# Changing an antibody against a heavy-metal-associated domain protein

A tryptophan, with its broad double ring, stands out on a helix at the site considered here, among lysines, arginines and glutamates. The target is a heavy-metal-associated domain-containing protein from Thermaceae, possibly just one domain of it, and the binder is an antibody Fv.

Target sequence: MIRHEEPFGYLAQDHKPLDLKVLWASSTARLAVRGIGCVNCEARVHNALLALDGVSLVKVFRWEKIALVAFDSARLTPDRLVAAVHSAVNEPSRCYQAEVTEVRPARETLKIVGGEVQWCWPNSTPQESQEVWS

Starting heavy and light chains: VH: EVQLVQSGAELKKPGESLKISCKASGYSLTYDSMVWVRQMPGEGLEWMGSISLRFGDARYSLSFEGRVTFSVDKSTTTAYLQWSSLKVSDSAIYYCARDNYSGSLEFYLGPWGQGTLVTVSS VL: DIVMTQSPSSLSASVGDRVTITCRASQSIYGFLNWYQQKPGKAPKVLIYAADSLKSGIPSRFSGSGSGSHFTLTISSLQPEDFATYYCQEFLTGPPLTFGQGTKVEIK

Backbone model:
């Protein structure tokens, strides 16, 4: 199957291959983010974080204004994650803000369900969009 | 050089409370967790749960949830295991062990404390 | 929860024997399995981590293999100091760190 661009130029989210040994050795950061008002904003923040050498997994929850990031704490500080979000803008009129609110080991915040890695942040895992009637 | 030193053996009666300790020395409060393991006489190792040394949040196995409480004193780098009301079936050796999640590809428990023998008898 | 089942529960062997202990997980744990040795009155110590990685300072007669849900610990030539109880442990799902029930290796 060929992947198609969206009709209005939607930015695709990047991917990295997951190595579970590396992932389980990672730290995970919860970021409060501001200024991510659209799907392309979400993708820009996602891709800017994932582009950092030492980041292995990113999920942005646009409605909850949260980003979750798995990173190698021996190679990156949380401040580098904040800087990546700030520099993800493509226009002078946009201003993305981020603040690290929590850092935990990956094995406390991630689980494998049905062969897929999923976020399971203690006390409050952000919800992805889902069908209301289900 | 990291060492875990546990409090001494305890002889208790059913219904009494107890708090045992595990003090880390040569140790940084980073993203490590302290794990508690029970070993009943002549039995195997049983994971009880863990507590984050940095954040103080605990996770318990289903068998121990509601039966014990973990806590941490960050100023002394000491983890605690506590019962509000001991039972004879709590008689066991209790180990603490370090689990260093962050920055390590060595996914195992260690170092271990020397163990604390808890004997509960009427 | 992941159930870890060791086989055998105990075995008798002589110095110089090749010993193999197996560990089965109730679901795939990929390669997230450790082996520990425990002698009477002592805390456990890790021998093998990540299924097949030998911990520094552990004799090379110890080896681990396996992936998915089936794992083995092998002692190629049993020594007198190897009479102990051995535990496997899964390290896949976060805080529930499940141990196998143990395998006691006794002198014949």
């Amino acid at each position: 199957m060929i992947r198609h661009e969206e009709p209005f130029g939607y930015l695709a989210q990047d991917h990295k291959p997951l190595d579970l040994k590396v992932l389980w050795a990672s730290s995970t950061a919860r970021l409060a983010v501001r200024g991510i008002g659209c799907v392309n904003c979400e993708a820009r923040v996602h891709n800017a974080l994932l582009a950092l050498d030492g980041v292995s997994l990113v999920k942005v929850f646009r409605w909850e204004k949260i980003a979750l990031v798995a990173f190698d704490s021996a190679r990156l500080t949380p401040d580098r994650l904040v800087a990546a979000v700030h520099s993800a803008v493509n226009e002078p009129s946009r201003c993305y803000q981020a603040e690290v609110t929590e850092v935990r080991p990956a094995r406390e915040t991630l689980k494998i369900v049905g062969g897929e890695v999923q976020w399971c942040w203690p006390n409050s895992t952000p919800q992805e969009s889902q069908e209301v009637w289900s | 050089e990291v060492q875990l030193v546990q409090s001494g053996a305890e002889l208790k009666k059913p219904g009494e409370s107890l708090k045992i300790s595990c003090k880390a020395s040569g140790y940084s409060l980073t993203y490590d967790s302290m794990v508690w393991v029970r070993q009943m006489p002549g039995e195997g190792l049983e994971w009880m749960g863990s507590i984050s040394l940095r954040f103080g949040d605990a996770r318990y196995s289903l068998s121990f949830e509601g039966r014990v409480t973990f806590s941490v004193d960050k100023s002394t780098t000491t983890a605690y295991l506590q019962w509000s009301s001991l039972k004879v079936s709590d008689s066991a050796i209790y180990y603490c062990a370090r689990d260093n999640y962050s920055g390590s590809l060595e996914f195992y428990l260690g170092p271990w404390g020397q163990g604390t023998l808890v004997t509960v008898s009427s | 929860d992941i159930v870890m089942t060791q086989s055998p529960s105990s075995l008798s062997a002589s110095v110089g024997d090749r010993v193999t202990i197996t560990c089965r997980a109730s679901q795939s744990i990929y390669g997230f399995l450790n082996w520990y040795q425990q002698k009477p009155g002592k805390a456990p110590k890790v021998l093998i981590y990540a299924a097949d990685s030998l911990k520094s300072g552990i004799p090379s007669r110890f080896s681990g293999s396996g992936s998915g849900s089936h794992f083995t610990l092998t002692i190629s030539s049993l020594q007198p100091e190897d009479f102990a109880t051995y535990y496997c442990q899964e390290f896949l799902t976060g805080p529930p760190l499940t141990f196998g029930q143990g395998t006691k290796v006794e002198i014949k």

Nothing here is measured: the structures are predicted, and each effect on binding reflects how a model scores the interface. Residues are numbered sequentially along each chain, not by an antibody scheme. Every candidate makes one change to the incumbent, the best design so far. The first incumbent has no reliable pose, so its contacts are unknown.

## Light F91A

What happens when light Phe91, in CDR-L3, is cut back to alanine?

Predicted binding is weaker, and the placement remains uncertain. Losing the ring may remove useful packing surface, though no contacts can confirm this.

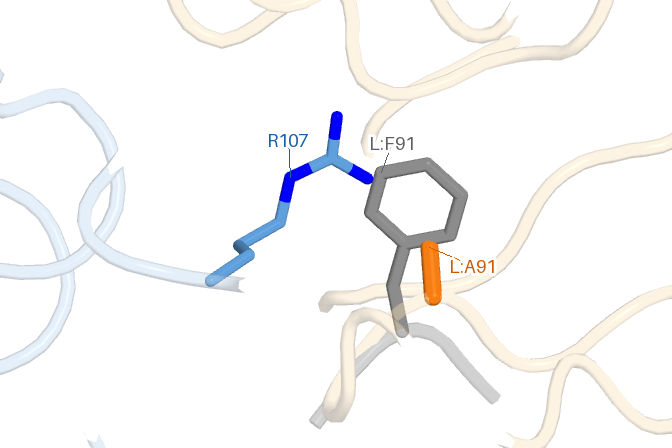
Light F91A is shown near target Arg107, with the old side chain gray, the new one orange and target residues blue. The close-ups each come from a single predicted structure, whose polar contacts are dashed; the discussion ignores those that don't recur across predictions.

## Light G94Y

Light Gly94, in the same loop, has no side chain. How does a tyrosine fare there?

Predicted affinity falls, again without a dependable pose. The loop may need glycine's flexibility or lack room for a ring.

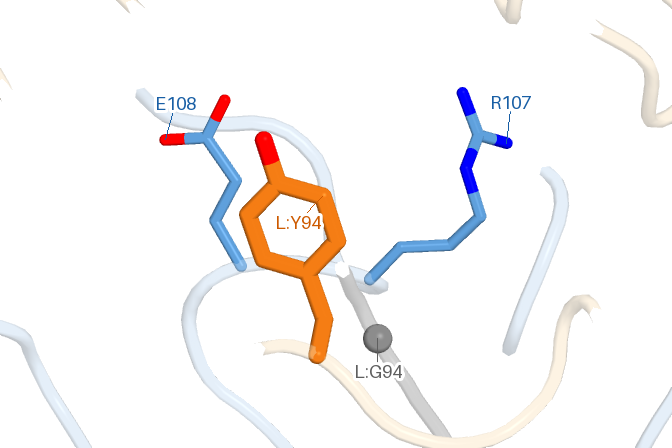
Light G94Y is shown with target Arg107 and Glu108.

## Heavy S102V

What follows from replacing polar heavy Ser102, in CDR-H3, with hydrophobic valine?

Predicted binding is about the same, and the incumbent stays. With neither version placed reliably, this says little about the position's preferences.

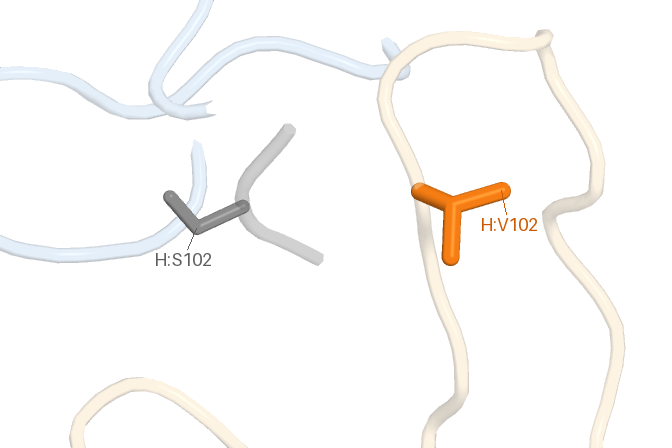
Heavy S102V is shown with the old binder laid onto the new pose and no target residue close enough to draw.

## Light F32M

Light Phe32 lies in CDR-L1. How does flexible methionine compare with its ring?

The candidate is inferior by the score and has no settled pose. Both residues are hydrophobic, so a flat, rigid shape may be what counts.

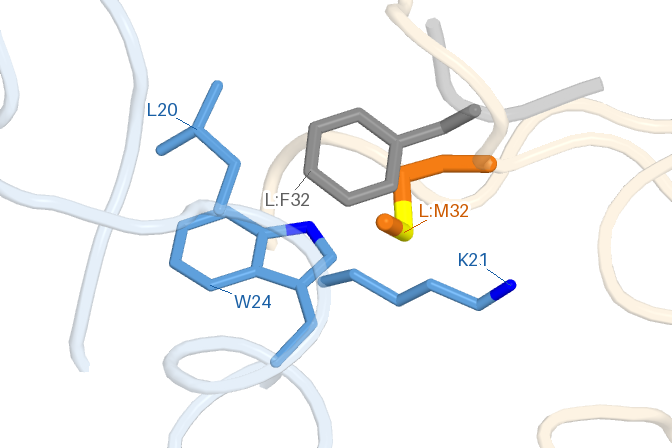
Light F32M is shown with target Leu20, Lys21 and Trp24.

## Heavy F55S

What is the effect of turning heavy Phe55, in CDR-H2, into small, polar serine?

The change is computed to be unfavorable. The pose is still unresolved, so lost hydrophobic surface is only a plausible explanation.

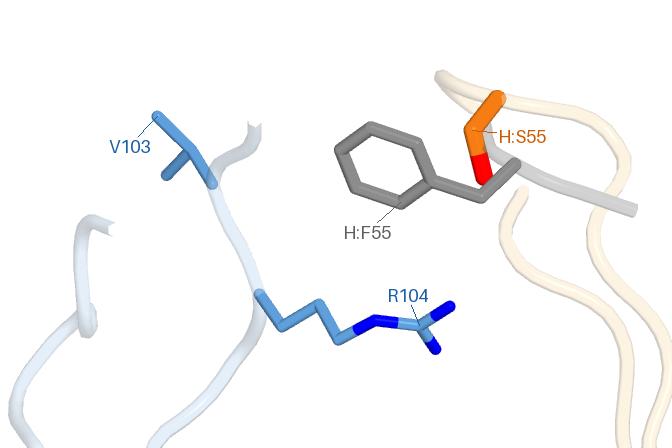
Heavy F55S is shown with target Val103 and Arg104.

## Light Y30F

Phenylalanine keeps the ring of light Tyr30, in CDR-L1, but lacks its hydroxyl. What does that do?

Predicted affinity is lower. The hydroxyl may contribute, but without a trustworthy pose no partner for it can be named.

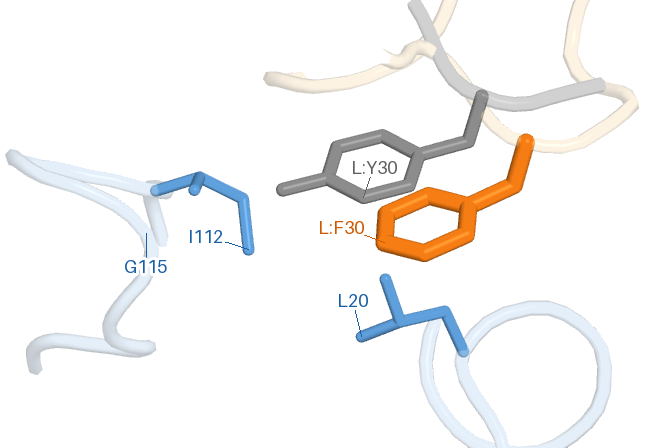
Light Y30F is shown with target Leu20, Ile112 and Gly115.

## Light Y30R

How does a long, positively charged arginine do in place of light Tyr30?

Predicted binding is weaker, and no clear pose emerges. Neither a bare ring nor a charged chain seems to replace tyrosine's combination of ring and hydroxyl.

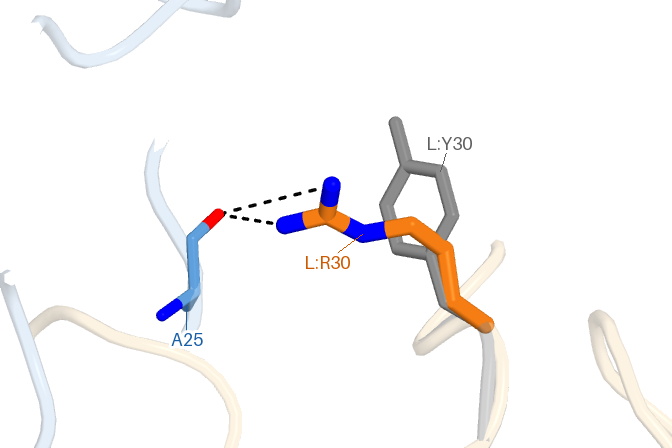
Light Y30R is shown near target Ala25, with the old binder laid onto the new pose.

## Heavy L105Y

Heavy Leu105, in CDR-H3, has no known contacts. What happens when it becomes tyrosine?

Predicted affinity rises, and this candidate becomes the incumbent. The model now places the antibody with some confidence, with heavy Tyr105 resting against Lys21 and Ala25 on a target helix. A flat ring probably suits the lysine's hydrocarbon stem and the space over the small alanine.

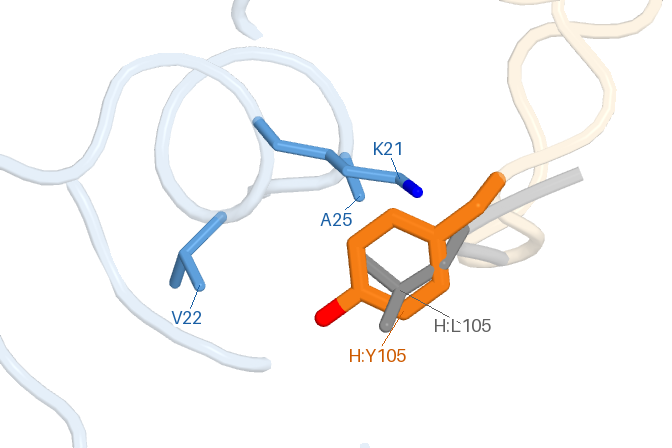
Heavy L105Y is shown with target Lys21, Val22 and Ala25.

## Heavy D57Q

Heavy Asp57, in CDR-H2, forms a salt bridge with Arg104 on a target strand. What if it becomes glutamine?

Predicted binding is much weaker, and confidence in the pose is lost. Glutamine is longer and uncharged, which suggests that the charge pair helps anchor this loop.

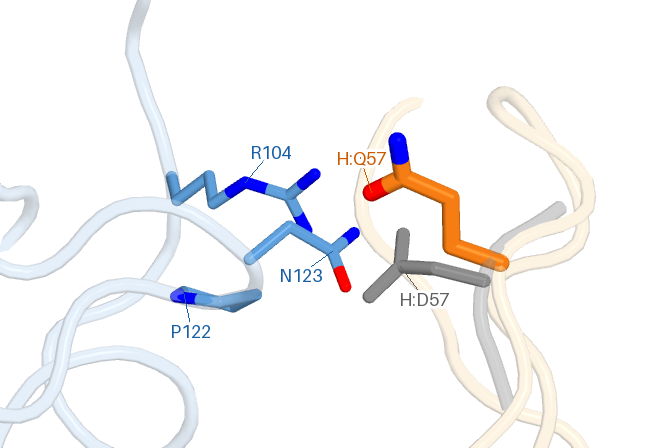
Heavy D57Q is shown with target Arg104, Pro122 and Asn123, the variant laid onto the earlier design's pose.

## Heavy Y101G

Heavy Tyr101, in CDR-H3, lies against target Pro105, Arg107 and Glu108. What comes of replacing it with glycine?

Predicted affinity rises sharply, making this the new incumbent. Glycine only grazes target Pro105, and heavy Phe107 loses contact with target Arg107. However, heavy Ser102 now packs against and hydrogen-bonds to target Ser27, while heavy Tyr31 gains target Val103. The bulky ring, for all its contacts, may have kept the loop from settling.

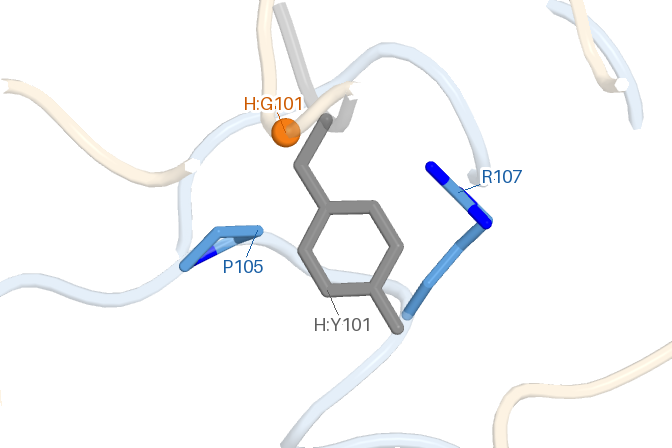
Heavy Y101G is shown with target Pro105 and Arg107, the old binder laid onto the new pose.

## Heavy G101D

Heavy Gly101 just brushes target Pro105. How does aspartate fare there, with target Arg107 and Glu108 nearby?

The change is computed to be strongly unfavorable, and the pose becomes unreliable. Repulsion from the glutamate is possible, but since tyrosine also trails glycine, a need for space or backbone flexibility explains both results more simply.

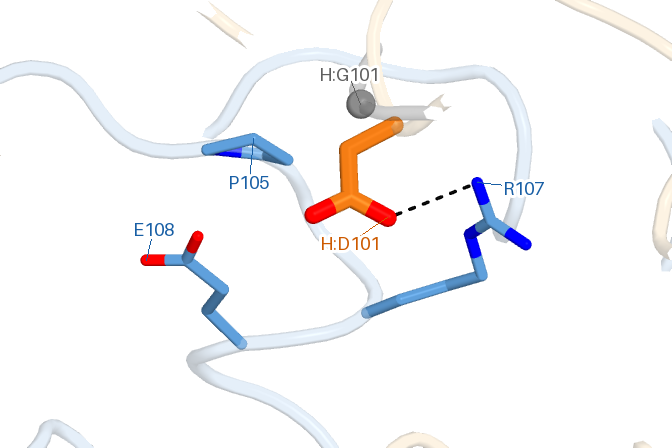
Heavy G101D is shown with target Pro105, Arg107 and Glu108.

## Light Y30V

In the incumbent, light Tyr30 rests on target Leu20. What does a shorter, branched valine do?

Predicted affinity falls. Valine scarcely reaches the leucine, and renewed contact between heavy Phe107 and target Arg107 does not compensate. Reach probably matters, although the earlier phenylalanine and arginine results suggest that size alone is not enough.

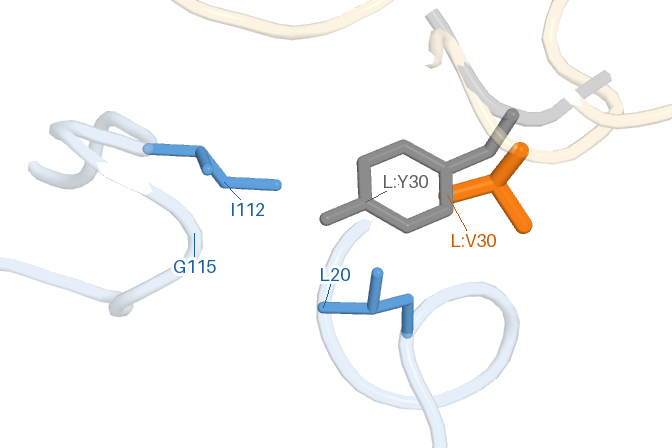
Light Y30V is shown with target Leu20, Ile112 and Gly115.

## Heavy R59L

Heavy Arg59, in CDR-H2, makes only glancing contact with target Glu108, Cys120 and Pro122. What happens with leucine instead?

The candidate is far inferior by the score and has no dependable pose. Such faint contacts do not explain so large an effect. Longer-range attraction to the glutamate, or support for the antibody's own loops, may be involved.

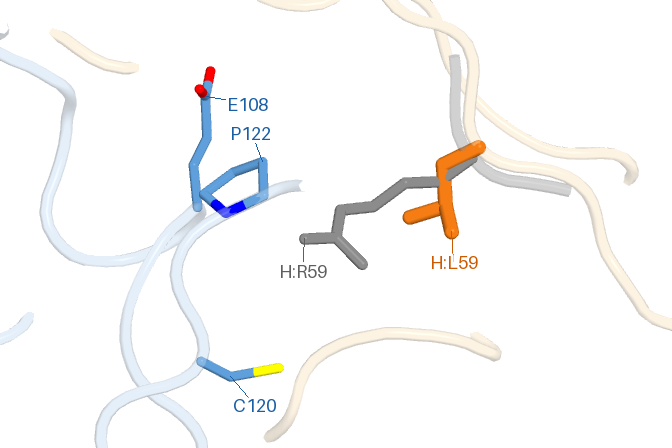
Heavy R59L is shown with target Glu108, Cys120 and Pro122, the variant laid onto the earlier design's pose.

## Heavy Y31D

Heavy Tyr31, in CDR-H1, covers target Val103 and Pro105. How does a small, acidic aspartate compare?

Predicted binding is stronger, and the candidate takes over as incumbent. The pose shifts: heavy Asp31 keeps only the proline contact, and heavy Arg59 now leans on target Trp133. No salt bridge to the aspartate appears, so the benefit may come from the repositioning.

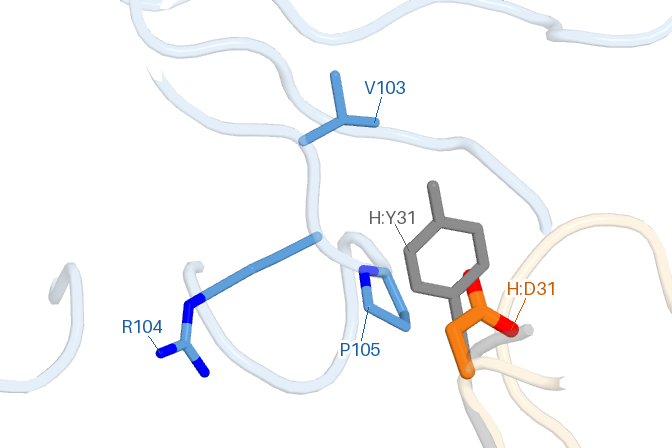
Heavy Y31D is shown with target Val103, Arg104 and Pro105.

## Heavy S52P

Heavy Ser52, in CDR-H2, lightly touches target Glu108. What does a rigid proline do here?

Predicted affinity is lower. Proline keeps the faint contact, and heavy Arg59 gains a hydrogen bond to the backbone of target Glu108. But heavy Phe55 and Asp57 both lose target Arg104, probably because proline reshapes their loop.

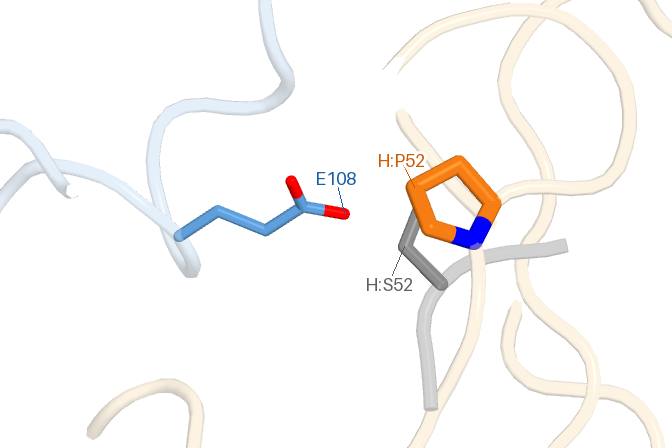
Heavy S52P is shown with target Glu108.

## The resulting design

The best design carries heavy L105Y, Y101G and Y31D, with the light chain unchanged. Its predicted binding is far stronger than the starting design's, and its modelled interface is moderately confident.

Final sequences: VH: EVQLVQSGAELKKPGESLKISCKASGYSLTDDSMVWVRQMPGEGLEWMGSISLRFGDARYSLSFEGRVTFSVDKSTTTAYLQWSSLKVSDSAIYYCARDNGSGSYEFYLGPWGQGTLVTVSS VL: DIVMTQSPSSLSASVGDRVTITCRASQSIYGFLNWYQQKPGKAPKVLIYAADSLKSGIPSRFSGSGSGSHFTLTISSLQPEDFATYYCQEFLTGPPLTFGQGTKVEIK

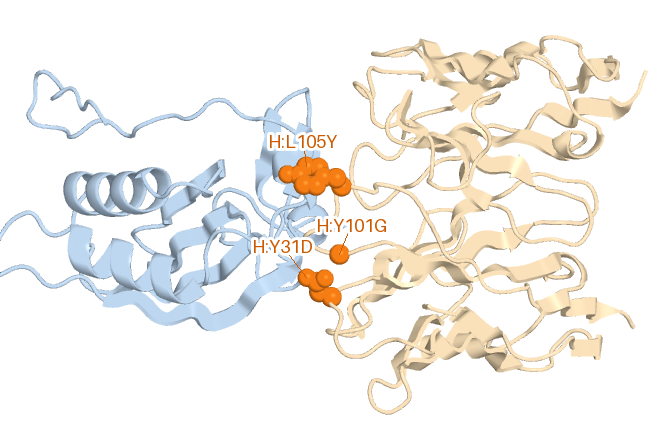
The whole final complex shows the target in pale blue, the binder in pale orange and the side chains that differ from the start as orange spheres.

## What this target wants

The predictions favor aromatic side chains along the target helix from Leu20 to Ala25. Heavy Tyr105 covers target Lys21, Val22 and Ala25, and light Tyr30 meets target Leu20. Light Phe32 and heavy Phe107 both contact target Lys21 and Trp24. Light Leu92 and Thr93, which no candidate tests, also engage that tryptophan and reach target Ile112.

Each of the two target arginines pairs with an aspartate and a ring. Target Arg104 takes heavy Asp57 and Phe55, while target Arg107 takes light Phe91 and the untested heavy Asp99. The predictions also favor arginine at heavy 59, aspartate over tyrosine at heavy 31, and glycine at heavy 101. That glycine apparently lets heavy Ser102 reach target Ser27, though serine's advantage over valine is unproven.

The computed results argue against tyrosine or aspartate at heavy 101, bulk at light 94, proline at heavy 52, removing the charge at heavy 57 or 59, and replacing the aromatic residues at heavy 55 or light 30, 32 and 91.